How does a helix grip a surface where oily side chains lie among charged ones? Covering the oily parts is usually favorable, but taking water away from a charge has a cost. That is the problem posed by this site on SdhE, a bacterial FAD assembly factor. Every structure here, and every gain, loss or tie in binding, is computed rather than measured.

The target: MNQTINDLSRIKWRCRRGTKELDFLLLNYFNQKYKNAPKGDQRIFLDLLELQDPKLIEYFAEPKKIKDSGIQRIISEILGSTEGYLIK

The starting minibinder, of 64 residues: SEKERIKSRIKHNLIMLLLKIQLLKFRIKRMIKQGASEEEVKREINILNSMEETARYLKEILEQ

Predicted structure:
């Protein structure tokens, strides 16, 4: 097992960005998909957590503009794993 | 410049609107999958269309 409980808690903490949209997107994917995701997907998700919030928001806002196909796929999966809701 | 500051605010508003559009699209897909009524889905699609019209308008402003 490459993930310990302490590692998972640290990753979950890093999903909290202070924006309602980002918190929901990242925490929902983490809670539902991350533990059982392929190692490549896990690595991409961790790389996303290192980005600044404006860049993350751009990725989620315009997935089609993302040039890296691996990042585009993961962003699309995070979006698709949510039950979308209206954010005022 | 003032023009550049106005464009920066419009760009920010556009990005947040595009994010909300993505979330609404997935909400609509889930509503259909869960058997929501045609009236409920139509209401959400009308909202989505309005948001996409606004996004198109903002994109046109930024490209001018």
């Amino acid at each position: 097992m490459n993930q310990t409980i302490n590692d998972l808690s640290r990753i979950k903490w890093r999903c909290r960005r202070g924006t309602k949209e980002l918190d929901f997107l990242l925490l929902n994917y983490f809670n539902q998909k991350y533990k059982n995701a392929p190692k490549g997907d896990q690595r991409i998700f961790l790389d996303l957590l290192e980005l600044q919030d404006p860049k993350l928001i751009e990725y989620f806002a315009e997935p089609k503009k993302i040039k890296d196909s691996g990042i585009q796929r993961i962003i699309s999966e995070i979006l698709g794993s949510t039950e979308g809701y209206l954010i005022k | 410049s003032e023009k550049e500051r106005i464009k920066s605010r419009i760009k920010h508003n556009l990005i947040m609107l595009l994010l909300k559009i993505q979330l609404l699209k997935f909400r609509i897909k889930r509503m259909i999958k869960q058997g929501a009524s045609e009236e409920e889905v139509k209401r959400e699609i009308n909202i989505l269309n309005s948001m996409e019209e606004t996004a198109r308008y903002l994109k046109e402003i930024l490209e001018q």

The binder meets SdhE through its first helix. Each round edits the template, meaning the best design so far.

What happens if we change Leu18 to Lys?

Prediction: The design is predicted to bind more tightly and becomes the template. Leucine rests against the target's Ala61 and Glu62, while lysine stays against Glu62 and adds a salt bridge to it. That attraction seems to outweigh the nearby positive charge of target Lys65.

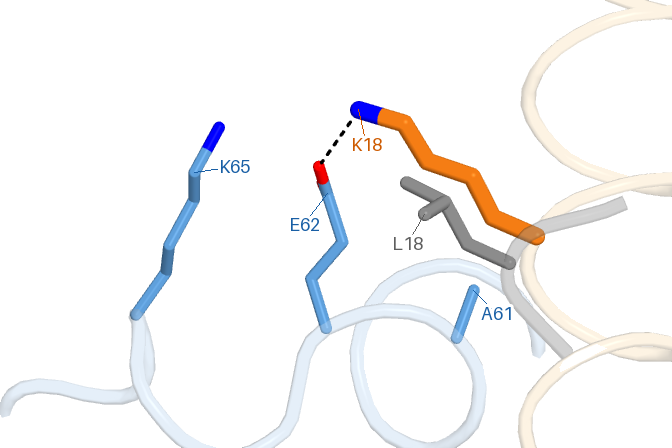
Leu18 to Lys, with the old side chain gray, the new one orange, and target Ala61, Glu62 and Lys65 blue. These views use one predicted model apiece and draw its polar contacts as dashes; some don't hold up in repeat predictions, and the text doesn't count them.

What about Lys18 to Val?

Prediction: This variant is predicted to bind far worse. It has no reliable modelled placement, so we can only infer a reason: short, uncharged valine cannot pair with target Glu62, and it suits helices poorly.

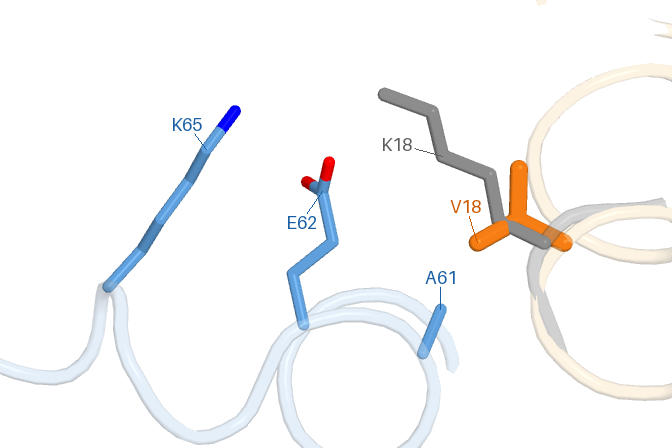
Lys18 to Val beside target Ala61, Glu62 and Lys65.

Suppose we combine Leu23 to Phe, Arg30 to Phe and Lys33 to Asp?

Prediction: Predicted binding stays about the same, and the template stands. The binder shifts, with position 23 trading target Leu25 for target Lys20 and Phe24. Position 30 loses its hold on target Thr82 and Glu83, and position 33 still lacks a steady partner. A new salt bridge from binder Lys20 to target Glu21 may help offset the losses.

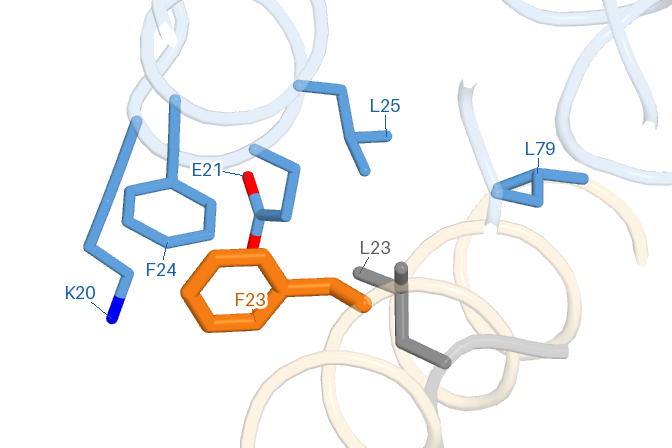
Leu23 to Phe among target Lys20, Glu21, Phe24 and Leu25.

How do Lys18 to Gln and Lys20 to Arg fare together?

Prediction: The design is predicted to bind more weakly. Arg20 forms a salt bridge with target Glu21, which lysine only grazes, but neutral Gln18 gives up the bridge to target Glu62. The lost pairing may be the more valuable one.

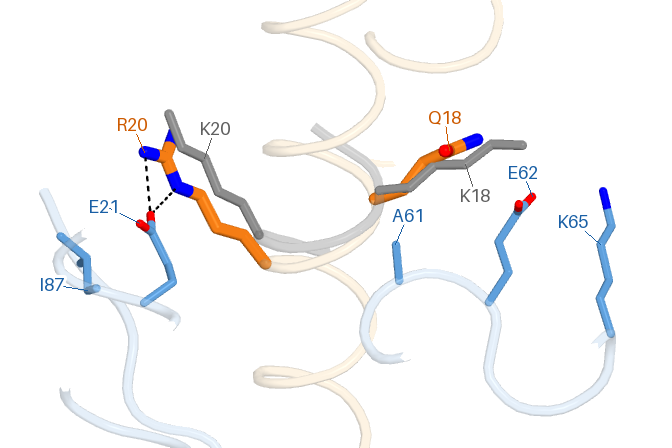
Lys18 to Gln and Lys20 to Arg near target Glu21, Glu62 and Lys65.

What does Ile15 to Lys do?

Prediction: The variant is predicted to bind much more weakly, and no trustworthy complex emerges. Isoleucine lies against the target's Ile57, Glu58, Ala61 and Glu62. Despite the two acids, this spot apparently prefers a nonpolar side chain.

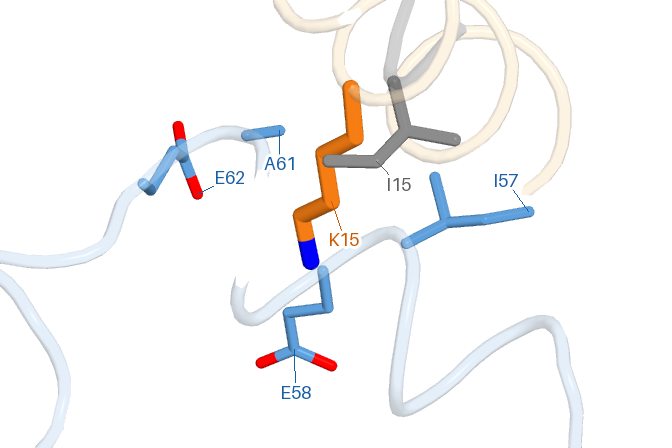
Ile15 to Lys beside target Ile57, Glu58, Ala61 and Glu62.

And Ile15 to Met, with Arg30 to Ala?

Prediction: This design is predicted to bind better, and both edits enter the template. Flexible, nonpolar Met15 keeps target Glu58, Ala61 and Glu62 but leaves Ile57. Ala30 touches target Gly84, replacing arginine's contact with Glu83 and hydrogen bond to the Thr82 backbone. Binder Met16, Leu19 and Lys20 gain contacts while others are lost, and neither edit can be credited alone.

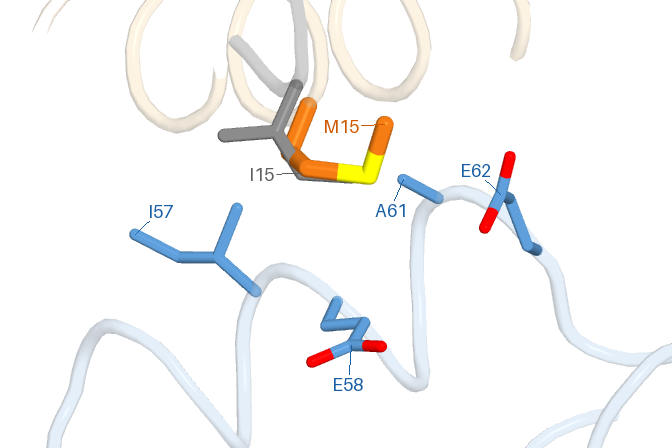
Ile15 to Met beside target Ile57, Glu58, Ala61 and Glu62.

What follows from His12 to Trp?

Prediction: The design is predicted to bind worse. The larger ring settles on target Pro54 and Ile57, which histidine merely brushes. However, binder Met15 leaves target Ala61, and binder Gln22 loses its hydrogen bond to the backbone of target Phe60, so the bulk may unseat the helix.

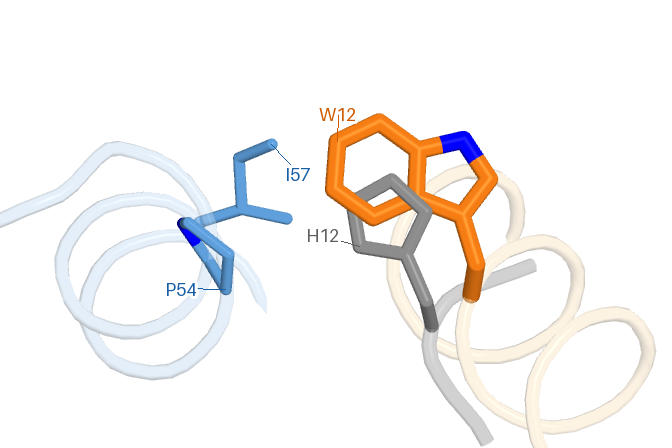
His12 to Trp beside target Pro54 and Ile57.

How about His12 to Val?

Prediction: It too is predicted to bind more weakly than the template. Valine makes no lasting contact with the target, though losing histidine's faint touch hardly explains the result.

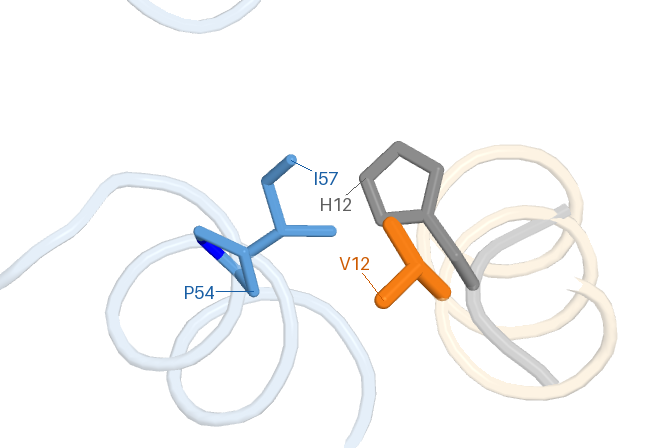
His12 to Val beside target Pro54 and Ile57.

What if we make Leu23 to Asn, Phe26 to Ile and Arg27 to Gln?

Prediction: The combination is predicted to bind worse. Asn23 hydrogen-bonds to the backbone of target Glu21 but abandons Leu25 and Ile87. Position 26 moves from target Leu79 to Phe24 and Thr82, while position 27 stays on target Leu86. Lost hydrophobic packing is a plausible cause.

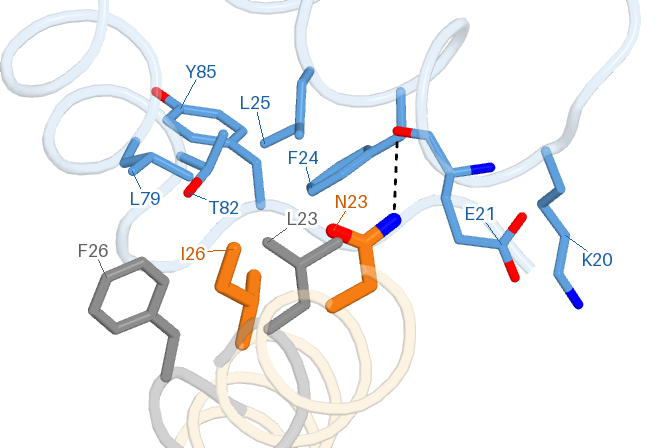
Leu23 to Asn and Phe26 to Ile among target Glu21, Phe24, Leu25, Leu79 and Thr82.

Where do Leu19 to Phe and Leu23 to Glu take us?

Prediction: This variant is predicted to bind far more weakly, with no dependable placement. In the template, the two leucines cover target Glu21, Leu25, Phe60 and Ile87. A ring might crowd this patch, and an acid might repel Glu21.

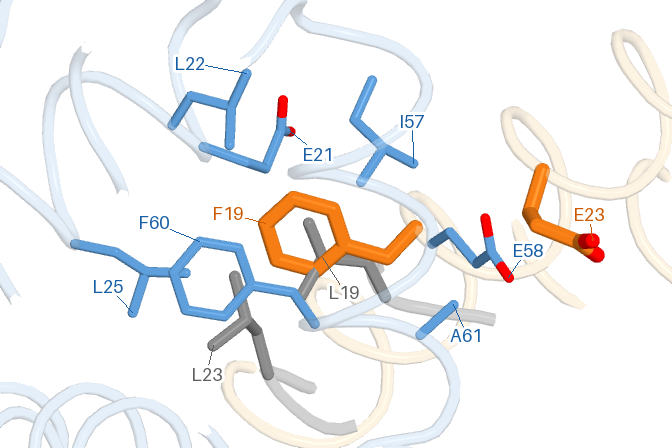
Leu19 to Phe and Leu23 to Glu near target Glu21, Leu25 and Phe60.

What of Met15 to Val, Arg27 to Tyr and Gln34 to Leu?

Prediction: The design is predicted to bind much worse, and it sits differently. Tyr27 leaves target Leu86 for target Lys20, Glu21 and Phe24. Position 34, previously just skimming target Gly84, now meets Phe24 and Leu86. Val15 loses methionine's contacts, and the new packing apparently fails to compensate.

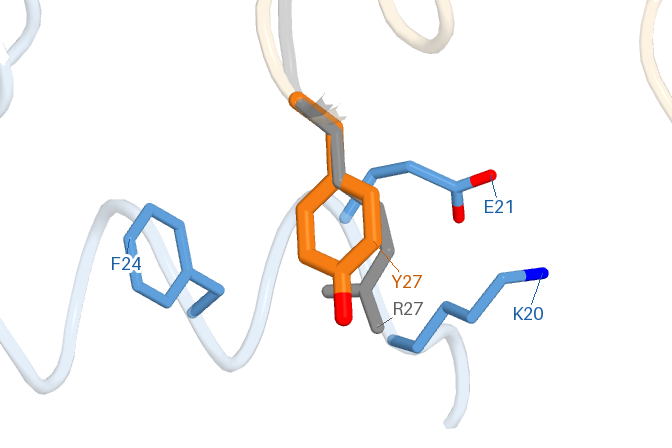
Arg27 to Tyr near target Lys20, Glu21 and Phe24, with the old binder laid onto the new pose.

Does Met15 to Leu make a difference?

Prediction: Yes, it is predicted to bind more weakly. Both side chains touch target Glu58, Ala61 and Glu62, so the contacts do not explain why. Perhaps unbranched methionine fits more comfortably.

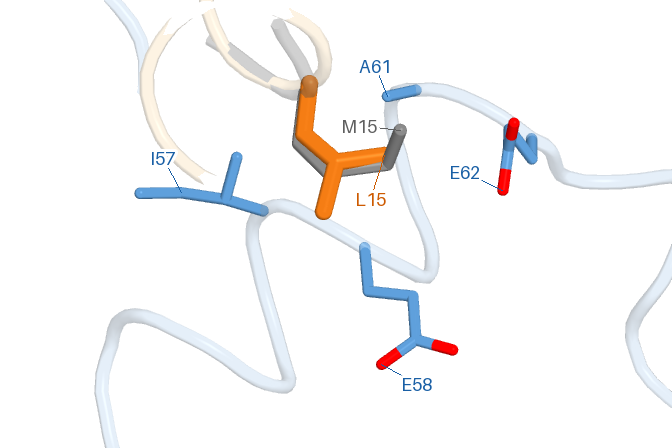
Met15 to Leu beside target Ile57, Glu58, Ala61 and Glu62.

What comes of Lys20 to Ser, Arg27 to Ile and Lys33 to Arg?

Prediction: The result is predicted to bind far worse, and its position on the target is uncertain. In the template, binder Lys20 leans on target Glu21 and binder Arg27 on target Leu86, while Lys33 is unengaged. Shortening the first two may remove useful reach, but no edit is isolated.

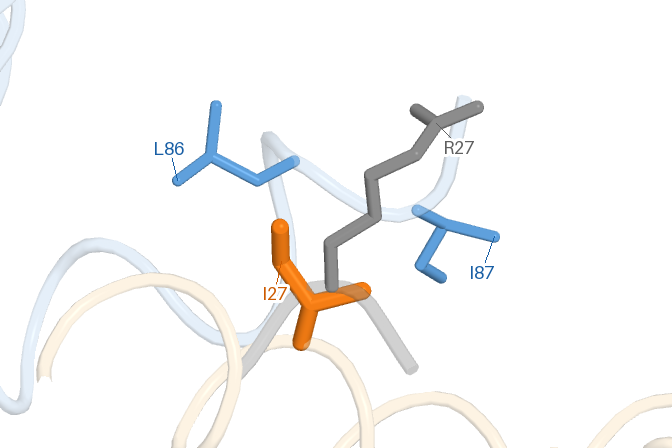
Arg27 to Ile beside target Leu86 and Ile87.

How does the design respond to Met16 to Ile?

Prediction: It is predicted to bind far more weakly. Methionine spans target Glu21 and Ile57, whereas isoleucine reaches only Ile57. Binder Lys18 and Phe26 pick up contacts, but binder Gln22 loses its hydrogen bond to the backbone of target Phe60. The shorter, branched side chain may alter how the helix rests on the target.

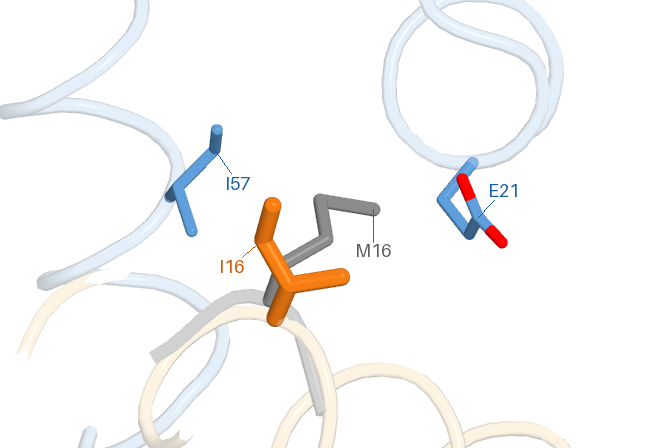
Met16 to Ile beside target Glu21 and Ile57.

Suppose we try Gln22 to Asn, Phe26 to Leu and Lys33 to Arg?

Prediction: This design is predicted to bind far more tightly and becomes the template. Gln22 hydrogen-bonds to the backbone of target Phe60 and touches Leu79, whereas the shorter Asn22 bonds to the backbones of both Phe60 and Ala61. Leu26 keeps the contact with target Leu79, and Arg33 gives an unengaged position a salt bridge to target Glu83. The new polar links probably help, though their shares are unknown.

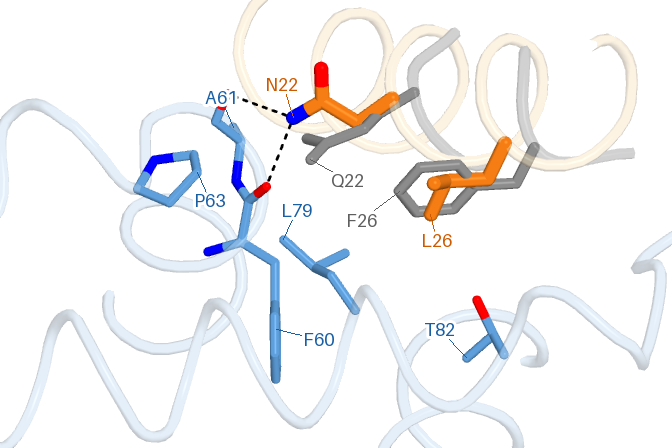
Gln22 to Asn and Phe26 to Leu near target Phe60, Ala61, Pro63 and Leu79.

What should we expect from His12 to Ile, Lys18 to Arg and Leu19 to Gly?

Prediction: This combination is predicted to bind far worse, and no convincing bound arrangement appears. In the template, His12 grazes target Ile57, Lys18 pairs with target Glu62, and Leu19 covers target Glu21, Phe60 and Ala61. Arginine keeps the positive charge, but glycine removes a central side chain and tends to loosen helices. That makes it a likely culprit, although the edits cannot be separated.

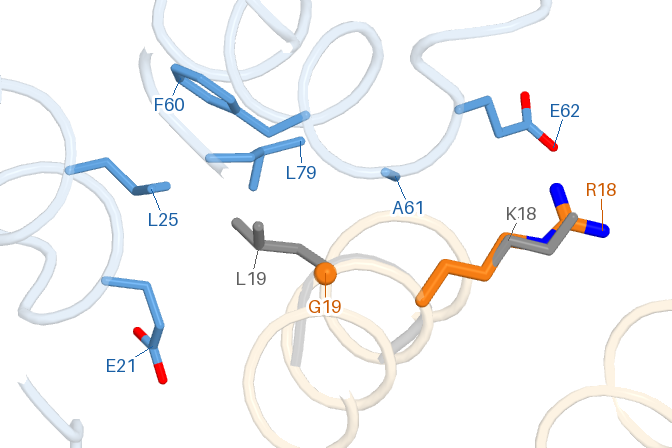
Leu19 to Gly and Lys18 to Arg near target Glu21, Phe60, Ala61 and Glu62, with the variant laid onto the earlier design's pose.

The best design overall carries Ile15 to Met, Leu18 to Lys, Gln22 to Asn, Phe26 to Leu, Arg30 to Ala and Lys33 to Arg. It is predicted to bind far better than the starting minibinder, and its interface is modelled with confidence.

Its sequence: SEKERIKSRIKHNLMMLKLKINLLKLRIKAMIRQGASEEEVKREINILNSMEETARYLKEILEQ

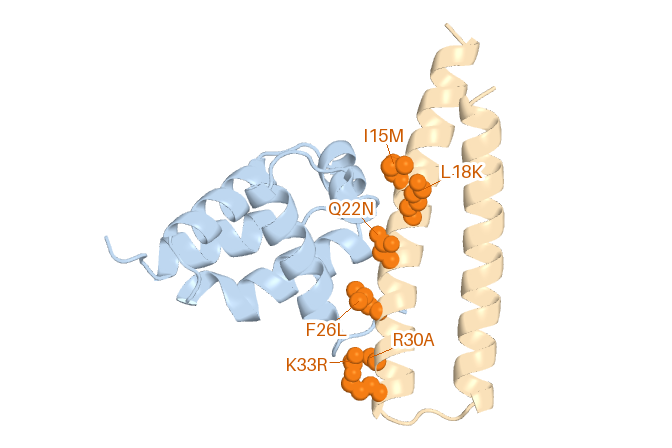
The whole final complex, with the target pale blue, the binder pale orange, and the side chains that differ from the start as orange spheres.

So what does SdhE want from a binder? The predictions favor a nonpolar stripe along one helix. Methionine is preferred at binder position 15, against target Glu58, Ala61 and Glu62, and at 16, against target Ile57. Leucines at 19, 23 and 26 cover target Phe60, Leu25 and Leu79. Among them, a short amide at 22 reaches the backbone of target Phe60 and Ala61.

Around that stripe, the predictions favor long, positive side chains. The clearest case is binder Lys18, paired with target Glu62. Binder Arg33 on target Glu83, binder Lys20 on target Glu21 and binder Arg27 on target Leu86 are supported only by combined edits, as are the choices at 19, 22, 23, 26 and 30. The predictions disfavor lysine or leucine at 15, isoleucine at 16, loss of the charge at 18, and tryptophan or valine at 12. Less certainly, they argue against glycine or a ring at 19 and a polar side chain at 23.